# An antibody against an AraC-family regulator, position by position

The surface covered by this antibody was mostly helical, with a few loop residues alongside, and it offered a mixture of charged, polar and hydrophobic side chains. It belonged to an AraC-family transcriptional regulator from Bacteroidota, possibly to just one domain of that protein.

The target sequence was: MLRTLTGQSTQQHIHDKLIEQAKEQLAITGLSVSEVAYALGFEHPQSFSRLFKTKTDLSPLAFRQSFQHN

The starting binder was this antibody Fv: VH: EVQLLESGGGLVQPGGSLRLSCAASGFTFSDSEMSWVRQAPGKGLEWVSSIEPDGGSTYYADSVKGRFTISRDNSKNTLYLQMNSLRAEDTAVYYCARLLGFDDFDPDGAGVWGQGTTVTVSS VL: QAVLTQPASLSASPGASASLTCTLRSGINVGRYEVYWYQQKPGSPPQYLLRYVNDSLKQQGSGVPSRFSGSKDASANAGILLISGLQSEDEADYYCMIFRNPSDVFGGGTKLTVL

Every structure and outcome here came from a model's prediction of the interface, and none from a laboratory measurement. Residues were numbered sequentially along each chain, without an antibody numbering scheme. Each candidate was built from the best design so far, the parent, and compared with it.

## Around target T54 and R50

We began with light-chain N101→S, in CDR-L3, and the modelled interface improved. The asparagine had rested against target T54 and formed a hydrogen bond with it, and the serine did both as well. So the contacts alone did not explain the gain, although a smaller side chain may have fitted more comfortably. This candidate became the parent.

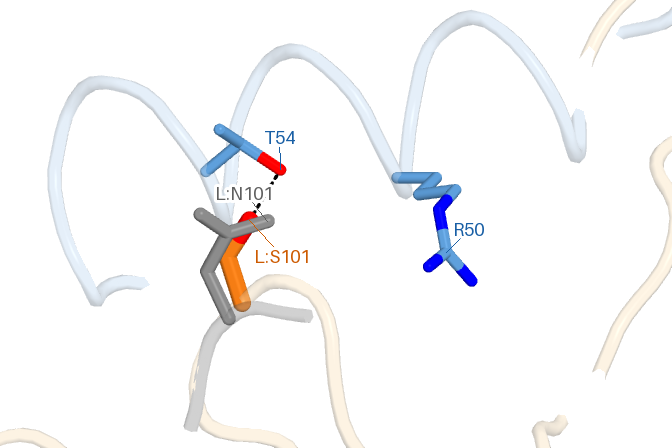
Light-chain N101→S beside target R50 and T54, with the old side chain in gray, the new one in orange and target residues in blue. The close-ups each come from a single predicted structure, whose polar contacts are dashed; the text goes by what most predictions agree on, which may be fewer bonds.

Next came heavy-chain Y59→E, in CDR-H2, which underperformed in silico by a wide margin. The tyrosine had lain against target R50, and with glutamate there the model could no longer place the antibody reliably. You might have expected an acid to suit an arginine. But an aromatic ring offers a broad face to arginine's flat guanidinium group, and heavy-chain E33 and E52 were already near R50. Plausibly, the substitution removed useful packing and crowded the negative charges. The tyrosine stayed.

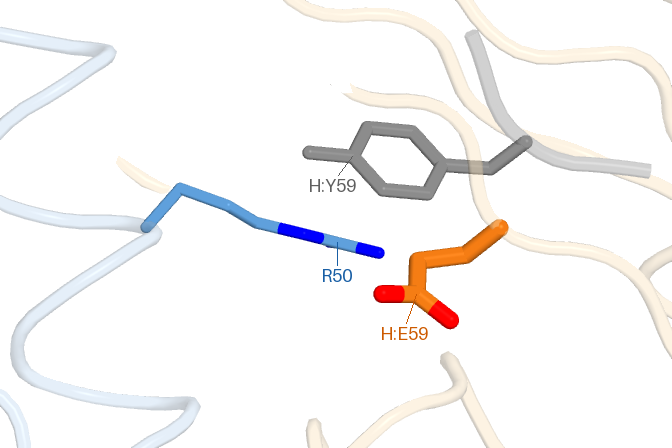
Heavy-chain Y59→E, shown with target R50.

## CDR-H3 and the target helices

With heavy-chain D104→P + light-chain N54→S, the modelled interface deteriorated sharply. In the parent, heavy-chain D104 had only grazed target S32, V33, S34 and L61, while light-chain N54, in CDR-L2, had hydrogen-bonded to target Q65. The new complex was too uncertain for its contacts to be read. Proline restricts the backbone and may have distorted CDR-H3, but this pair alone could not tell us which substitution was responsible. Neither was kept.

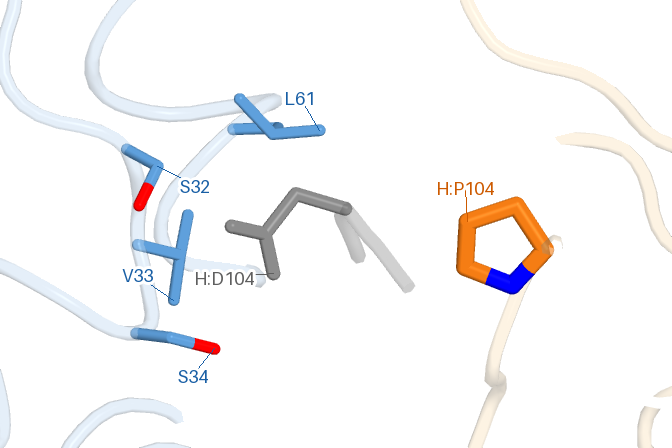
Heavy-chain D104→P near target S32, V33, S34 and L61, with the variant laid onto the parent's pose.

Heavy-chain G101→L, in the same CDR-H3 loop, outperformed the parent in silico. Glycine had made only glancing contact with target Q46, whereas leucine hydrogen-bonded to target K53 through its backbone. Next door, heavy-chain F102 settled against target S49, R50 and K53. In exchange, the heavy chain gave up a salt bridge from E52 to target R50, a backbone hydrogen bond from L100 to target Q46, and the packing of D103 against target V33.

Since the leucine side chain had no evident partner on the target, it may have helped by limiting the shapes that a flexible loop could adopt. It was carried forward alongside light-chain S101.

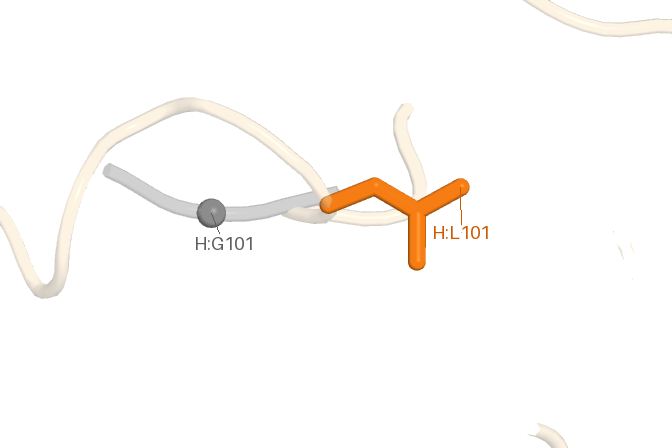
Heavy-chain G101→L, with the old binder laid onto the new pose and no target residue close enough to be drawn.

## The second CDR of each chain

Heavy-chain P53→T + D54→T left the candidate far behind its parent in silico. The proline had sat against target H44, which the aspartate also brushed, and with two threonines no dependable arrangement emerged. Proline supplies both a nonpolar ring and a constrained backbone, so two branched, polar residues may have changed the turn that met the histidine. Their separate effects remained unknown, and the parent stood.

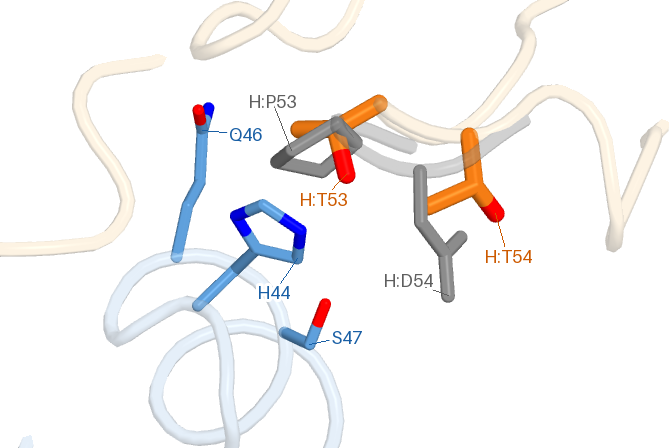
Heavy-chain P53→T + D54→T, shown with target H44, Q46 and S47.

Over in CDR-L2, light-chain L57→F made the modelled interface deteriorate. Leucine had nestled against target L61 and A62, a small hydrophobic patch. Phenylalanine kept those contacts and reached target Q65 too, but the hydrogen bond from light-chain N54 to Q65 disappeared. Light-chain R32 also lost its bond to the backbone of target T56, light-chain E34 shifted from target K53 to S59, and heavy-chain F105 picked up target P45. The larger ring seemed to be accommodated at the expense of the surrounding fit, and leucine was retained.

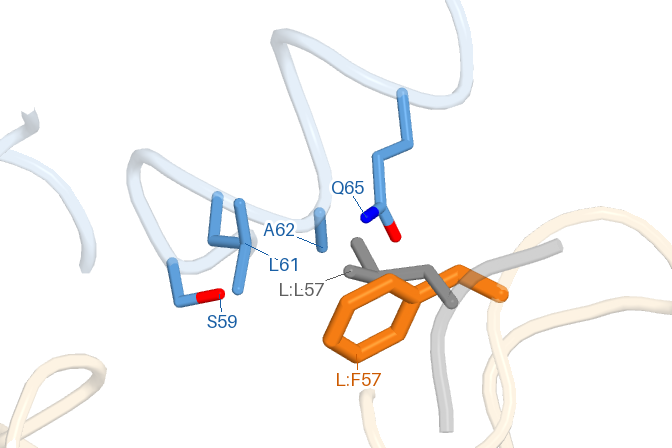
Light-chain L57→F beside target S59, L61, A62 and Q65, with the old binder laid onto the new pose.

## The third CDRs and target R50 to T54

What about light-chain F99→L, in CDR-L3? It underperformed severely in silico. Phenylalanine had pressed against both target R50 and K53, and the leucine candidate had no trustworthy placement. Leucine preserved the hydrophobic character, so the likely loss was the ring itself, whose flat, electron-rich face suits long, positively charged side chains. The parent kept its phenylalanine.

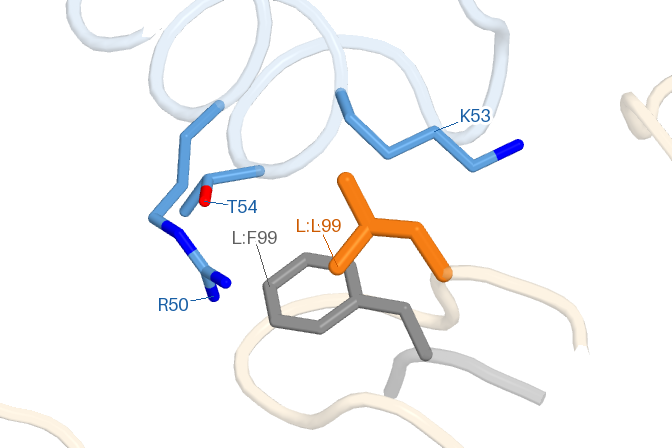
Light-chain F99→L, shown with target R50, K53 and T54.

The following candidate carried heavy-chain L101→G + D103→S, and its modelled interface deteriorated. Glycine still made the backbone hydrogen bond to target K53, and serine skimmed target Q46 just as aspartate had, so these contacts left the decline unexplained. They did show that the bond to K53 could form without leucine. The result fitted the idea that leucine helped through loop shape, although the serine could also have contributed. Both substitutions were dropped.

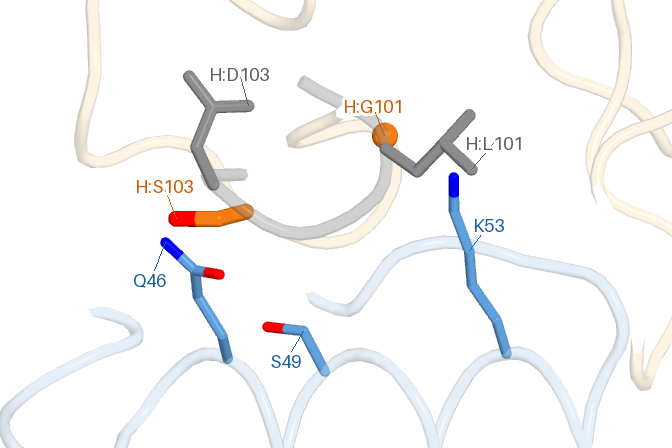
Heavy-chain L101→G + D103→S beside target Q46, S49 and K53.

Light-chain S101→G performed about as well as the parent in silico. Serine's hydrogen bond and packing with target T54 both vanished, and glycine found no consistent contact to replace them. Apparently those interactions mattered little. Taken with the earlier move away from asparagine, this suggested that being small counted for more here than bonding to T54. Serine remained.

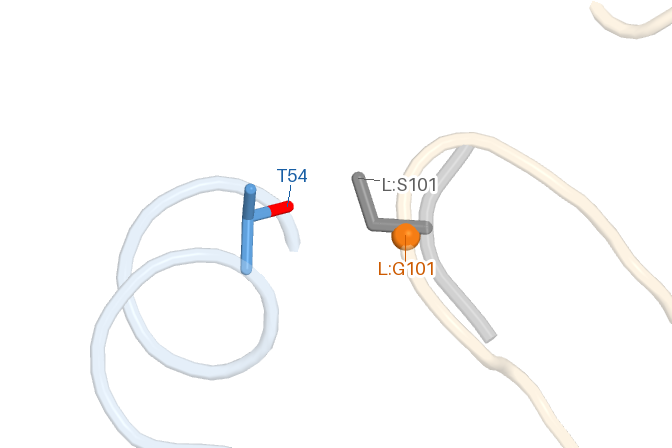
Light-chain S101→G, shown with target T54.

## CDR-L2 and target Q65

Light-chain N54→S + L57→F underperformed in silico. Serine lacked asparagine's hydrogen bond to target Q65, while phenylalanine again extended leucine's contacts with target L61 and A62 to include Q65. Light-chain E34 left target K53 for the backbone of S59. That lysine gained a hydrogen bond from light-chain Y36, but also came close to light-chain R51, a potentially repulsive meeting of positive charges. The decline resembled that of phenylalanine alone, and the pair was set aside.

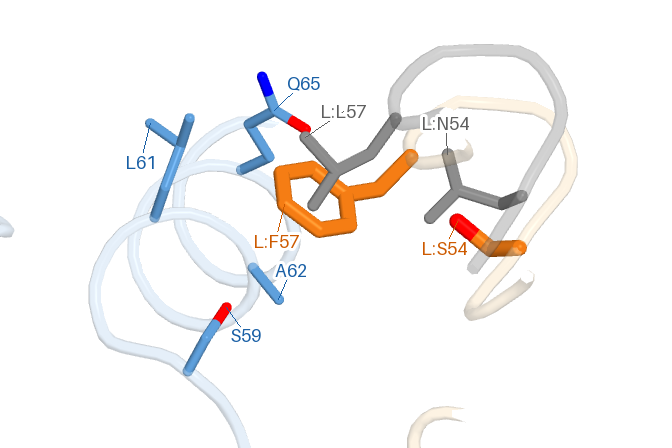
Light-chain N54→S + L57→F beside target S59, L61, A62 and Q65.

Then light-chain N54→S appeared by itself, and the modelled interface held level. The hydrogen bond to target Q65 was lost, as was a salt bridge between light-chain R32 and target D57, with no evident cost. The parent did not change, but we could now reread two earlier pairs. Light-chain L57→F was the likely liability in one, and heavy-chain D104→P in the other, though that pair had a different parent. Losing the Q65 bond also looked insufficient to explain phenylalanine's poor showing.

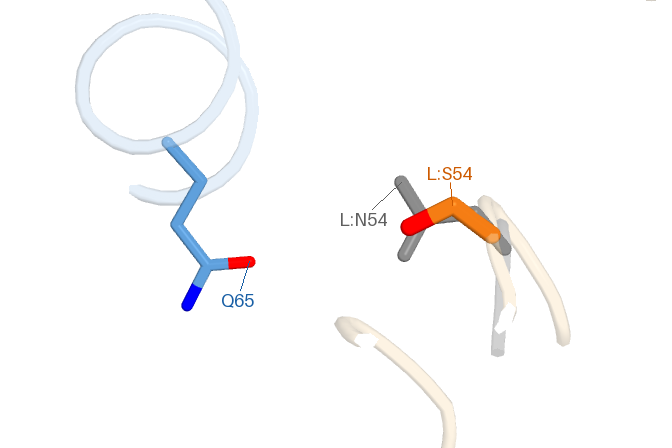
Light-chain N54→S, shown with target Q65.

## Around target K53 and D57

With light-chain Y36→E, in CDR-L1, the modelled interface deteriorated. Tyrosine had been in only faint contact with target K53, and glutamate, despite its complementary charge, found no stable partner on the target. Light-chain E34 lost its packing against K53, while heavy-chain D104 gained hydrogen bonding to target S34. The tyrosine may have supported the neighbouring side chains in a way that an acid could not. It stayed in the parent.

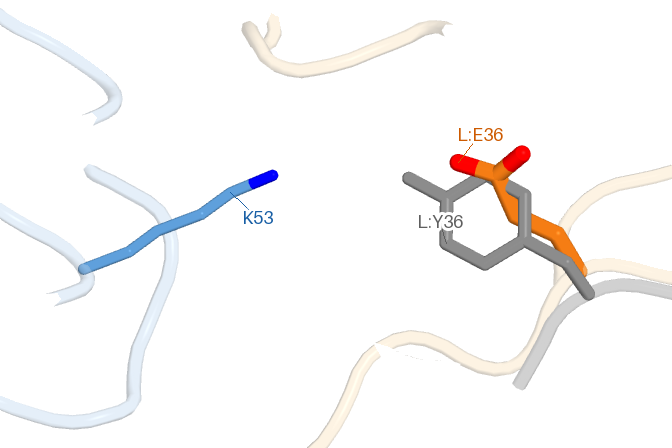
Light-chain Y36→E beside target K53.

Heavy-chain S30→A + light-chain Y33→K, one substitution in each chain's first CDR, outperformed the parent in silico. Where tyrosine had scarcely reached target D57, lysine formed a salt bridge with it. Light-chain R32 lost its own bridge to that aspartate, and light-chain S101 lost its hydrogen bond to target T54. On the heavy chain, serine's backbone hydrogen bond to target H44 gave way to a light touch from alanine.

A flexible, positive side chain facing an acid was an attractive explanation, but neither substitution was tried alone, so the credit belonged to the pair. Both entered the parent.

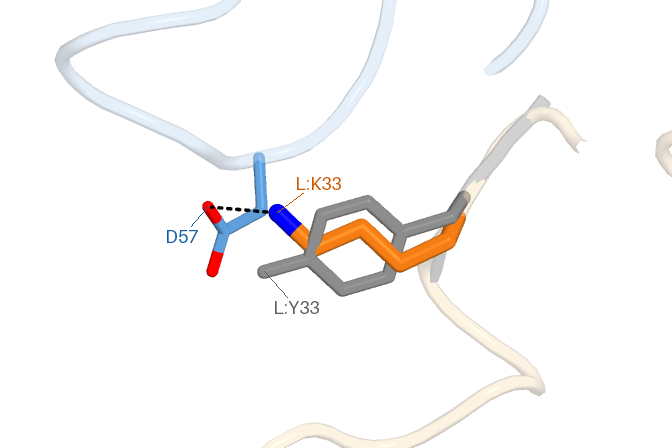
Light-chain Y33→K, shown with target D57.

Heavy-chain F102→G, in CDR-H3, came out roughly even with this parent in silico. The ring had spread across target Q46, S49, R50 and K53, while glycine merely brushed Q46. Heavy-chain E52 lost its packing with target S47, heavy-chain L101 its backbone bond to target K53, and heavy-chain D104 its packing with target P60. However, heavy-chain D103 now lay against target V33 and P60 and hydrogen-bonded to target S49. The loop may have compensated by rearranging, a reminder that a residue with extensive contacts can still be replaceable. Phenylalanine was retained.

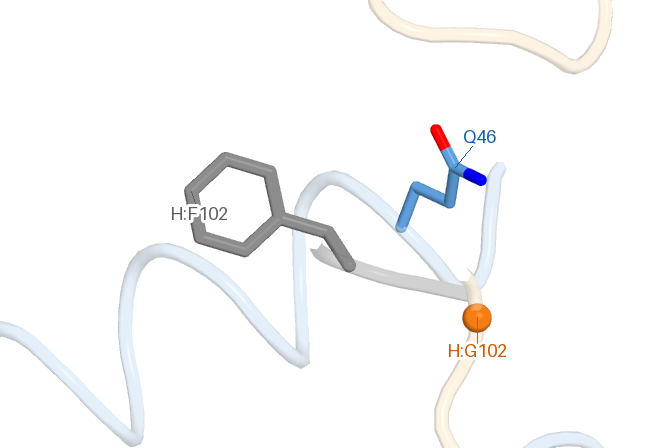
Heavy-chain F102→G near target Q46, with the old binder laid onto the new pose.

Light-chain E34→Q, in CDR-L1, left the modelled interface about as good as before. The neutral amide gave up glutamate's salt bridge to target K53 and made no lasting contact of its own. Elsewhere, light-chain R32 recovered its bridge to target D57, and light-chain S101 its hydrogen bond to target T54. Heavy-chain E52 lost packing with target S47, and heavy-chain D104 its bond to the backbone of target L61. Gains and losses may have cancelled, and the substitution was not adopted.

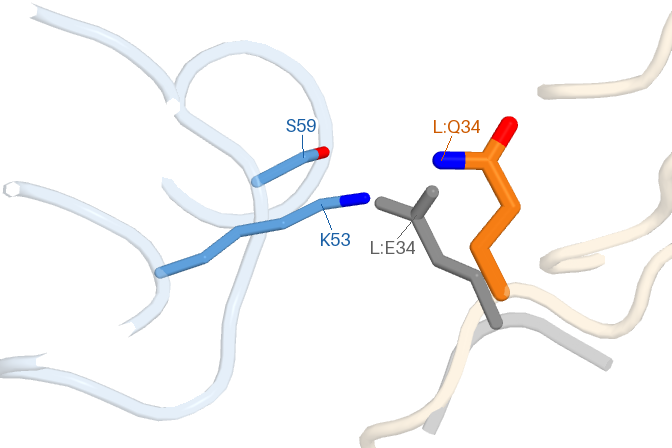
Light-chain E34→Q beside target K53 and S59.

## The interface as a whole

The best design of the series carried heavy-chain S30→A + G101→L and light-chain Y33→K + N101→S. It far outperformed the start in silico, and its interface was predicted with confidence.

Its sequence was: VH: EVQLLESGGGLVQPGGSLRLSCAASGFTFADSEMSWVRQAPGKGLEWVSSIEPDGGSTYYADSVKGRFTISRDNSKNTLYLQMNSLRAEDTAVYYCARLLLFDDFDPDGAGVWGQGTTVTVSS VL: QAVLTQPASLSASPGASASLTCTLRSGINVGRKEVYWYQQKPGSPPQYLLRYVNDSLKQQGSGVPSRFSGSKDASANAGILLISGLQSEDEADYYCMIFRSPSDVFGGGTKLTVL

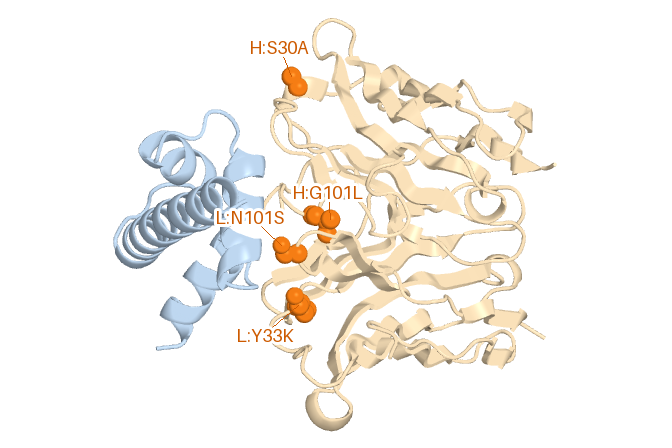
The whole final complex, with the target in pale blue, the binder in pale orange and side chains that differ from the start as orange spheres.

So what did this target want? Above all, the predictions favored aromatic rings against its basic residues: heavy-chain Y59 on target R50, light-chain F99 across R50 and K53, and light-chain Y36 beside K53. Heavy-chain E33 added a salt bridge to target R50, though it was never varied. The hydrophobic patch at target L61 and A62 was better served by light-chain L57 than by a bulkier ring, and light-chain K33 facing target D57 was favored in combination with heavy-chain A30.

Within the loops, the predictions favored leucine over glycine at heavy-chain 101, a small residue at light-chain 101, and the intact heavy-chain P53 and D54 pair beside target H44. Heavy-chain F102 and light-chain E34 and N54 each tolerated the replacement tried. The changes to avoid were trading either tested tyrosine at target R50 or K53 for an acid, removing the ring from light-chain F99, putting phenylalanine at light-chain 57 and, probably, putting proline at heavy-chain 104.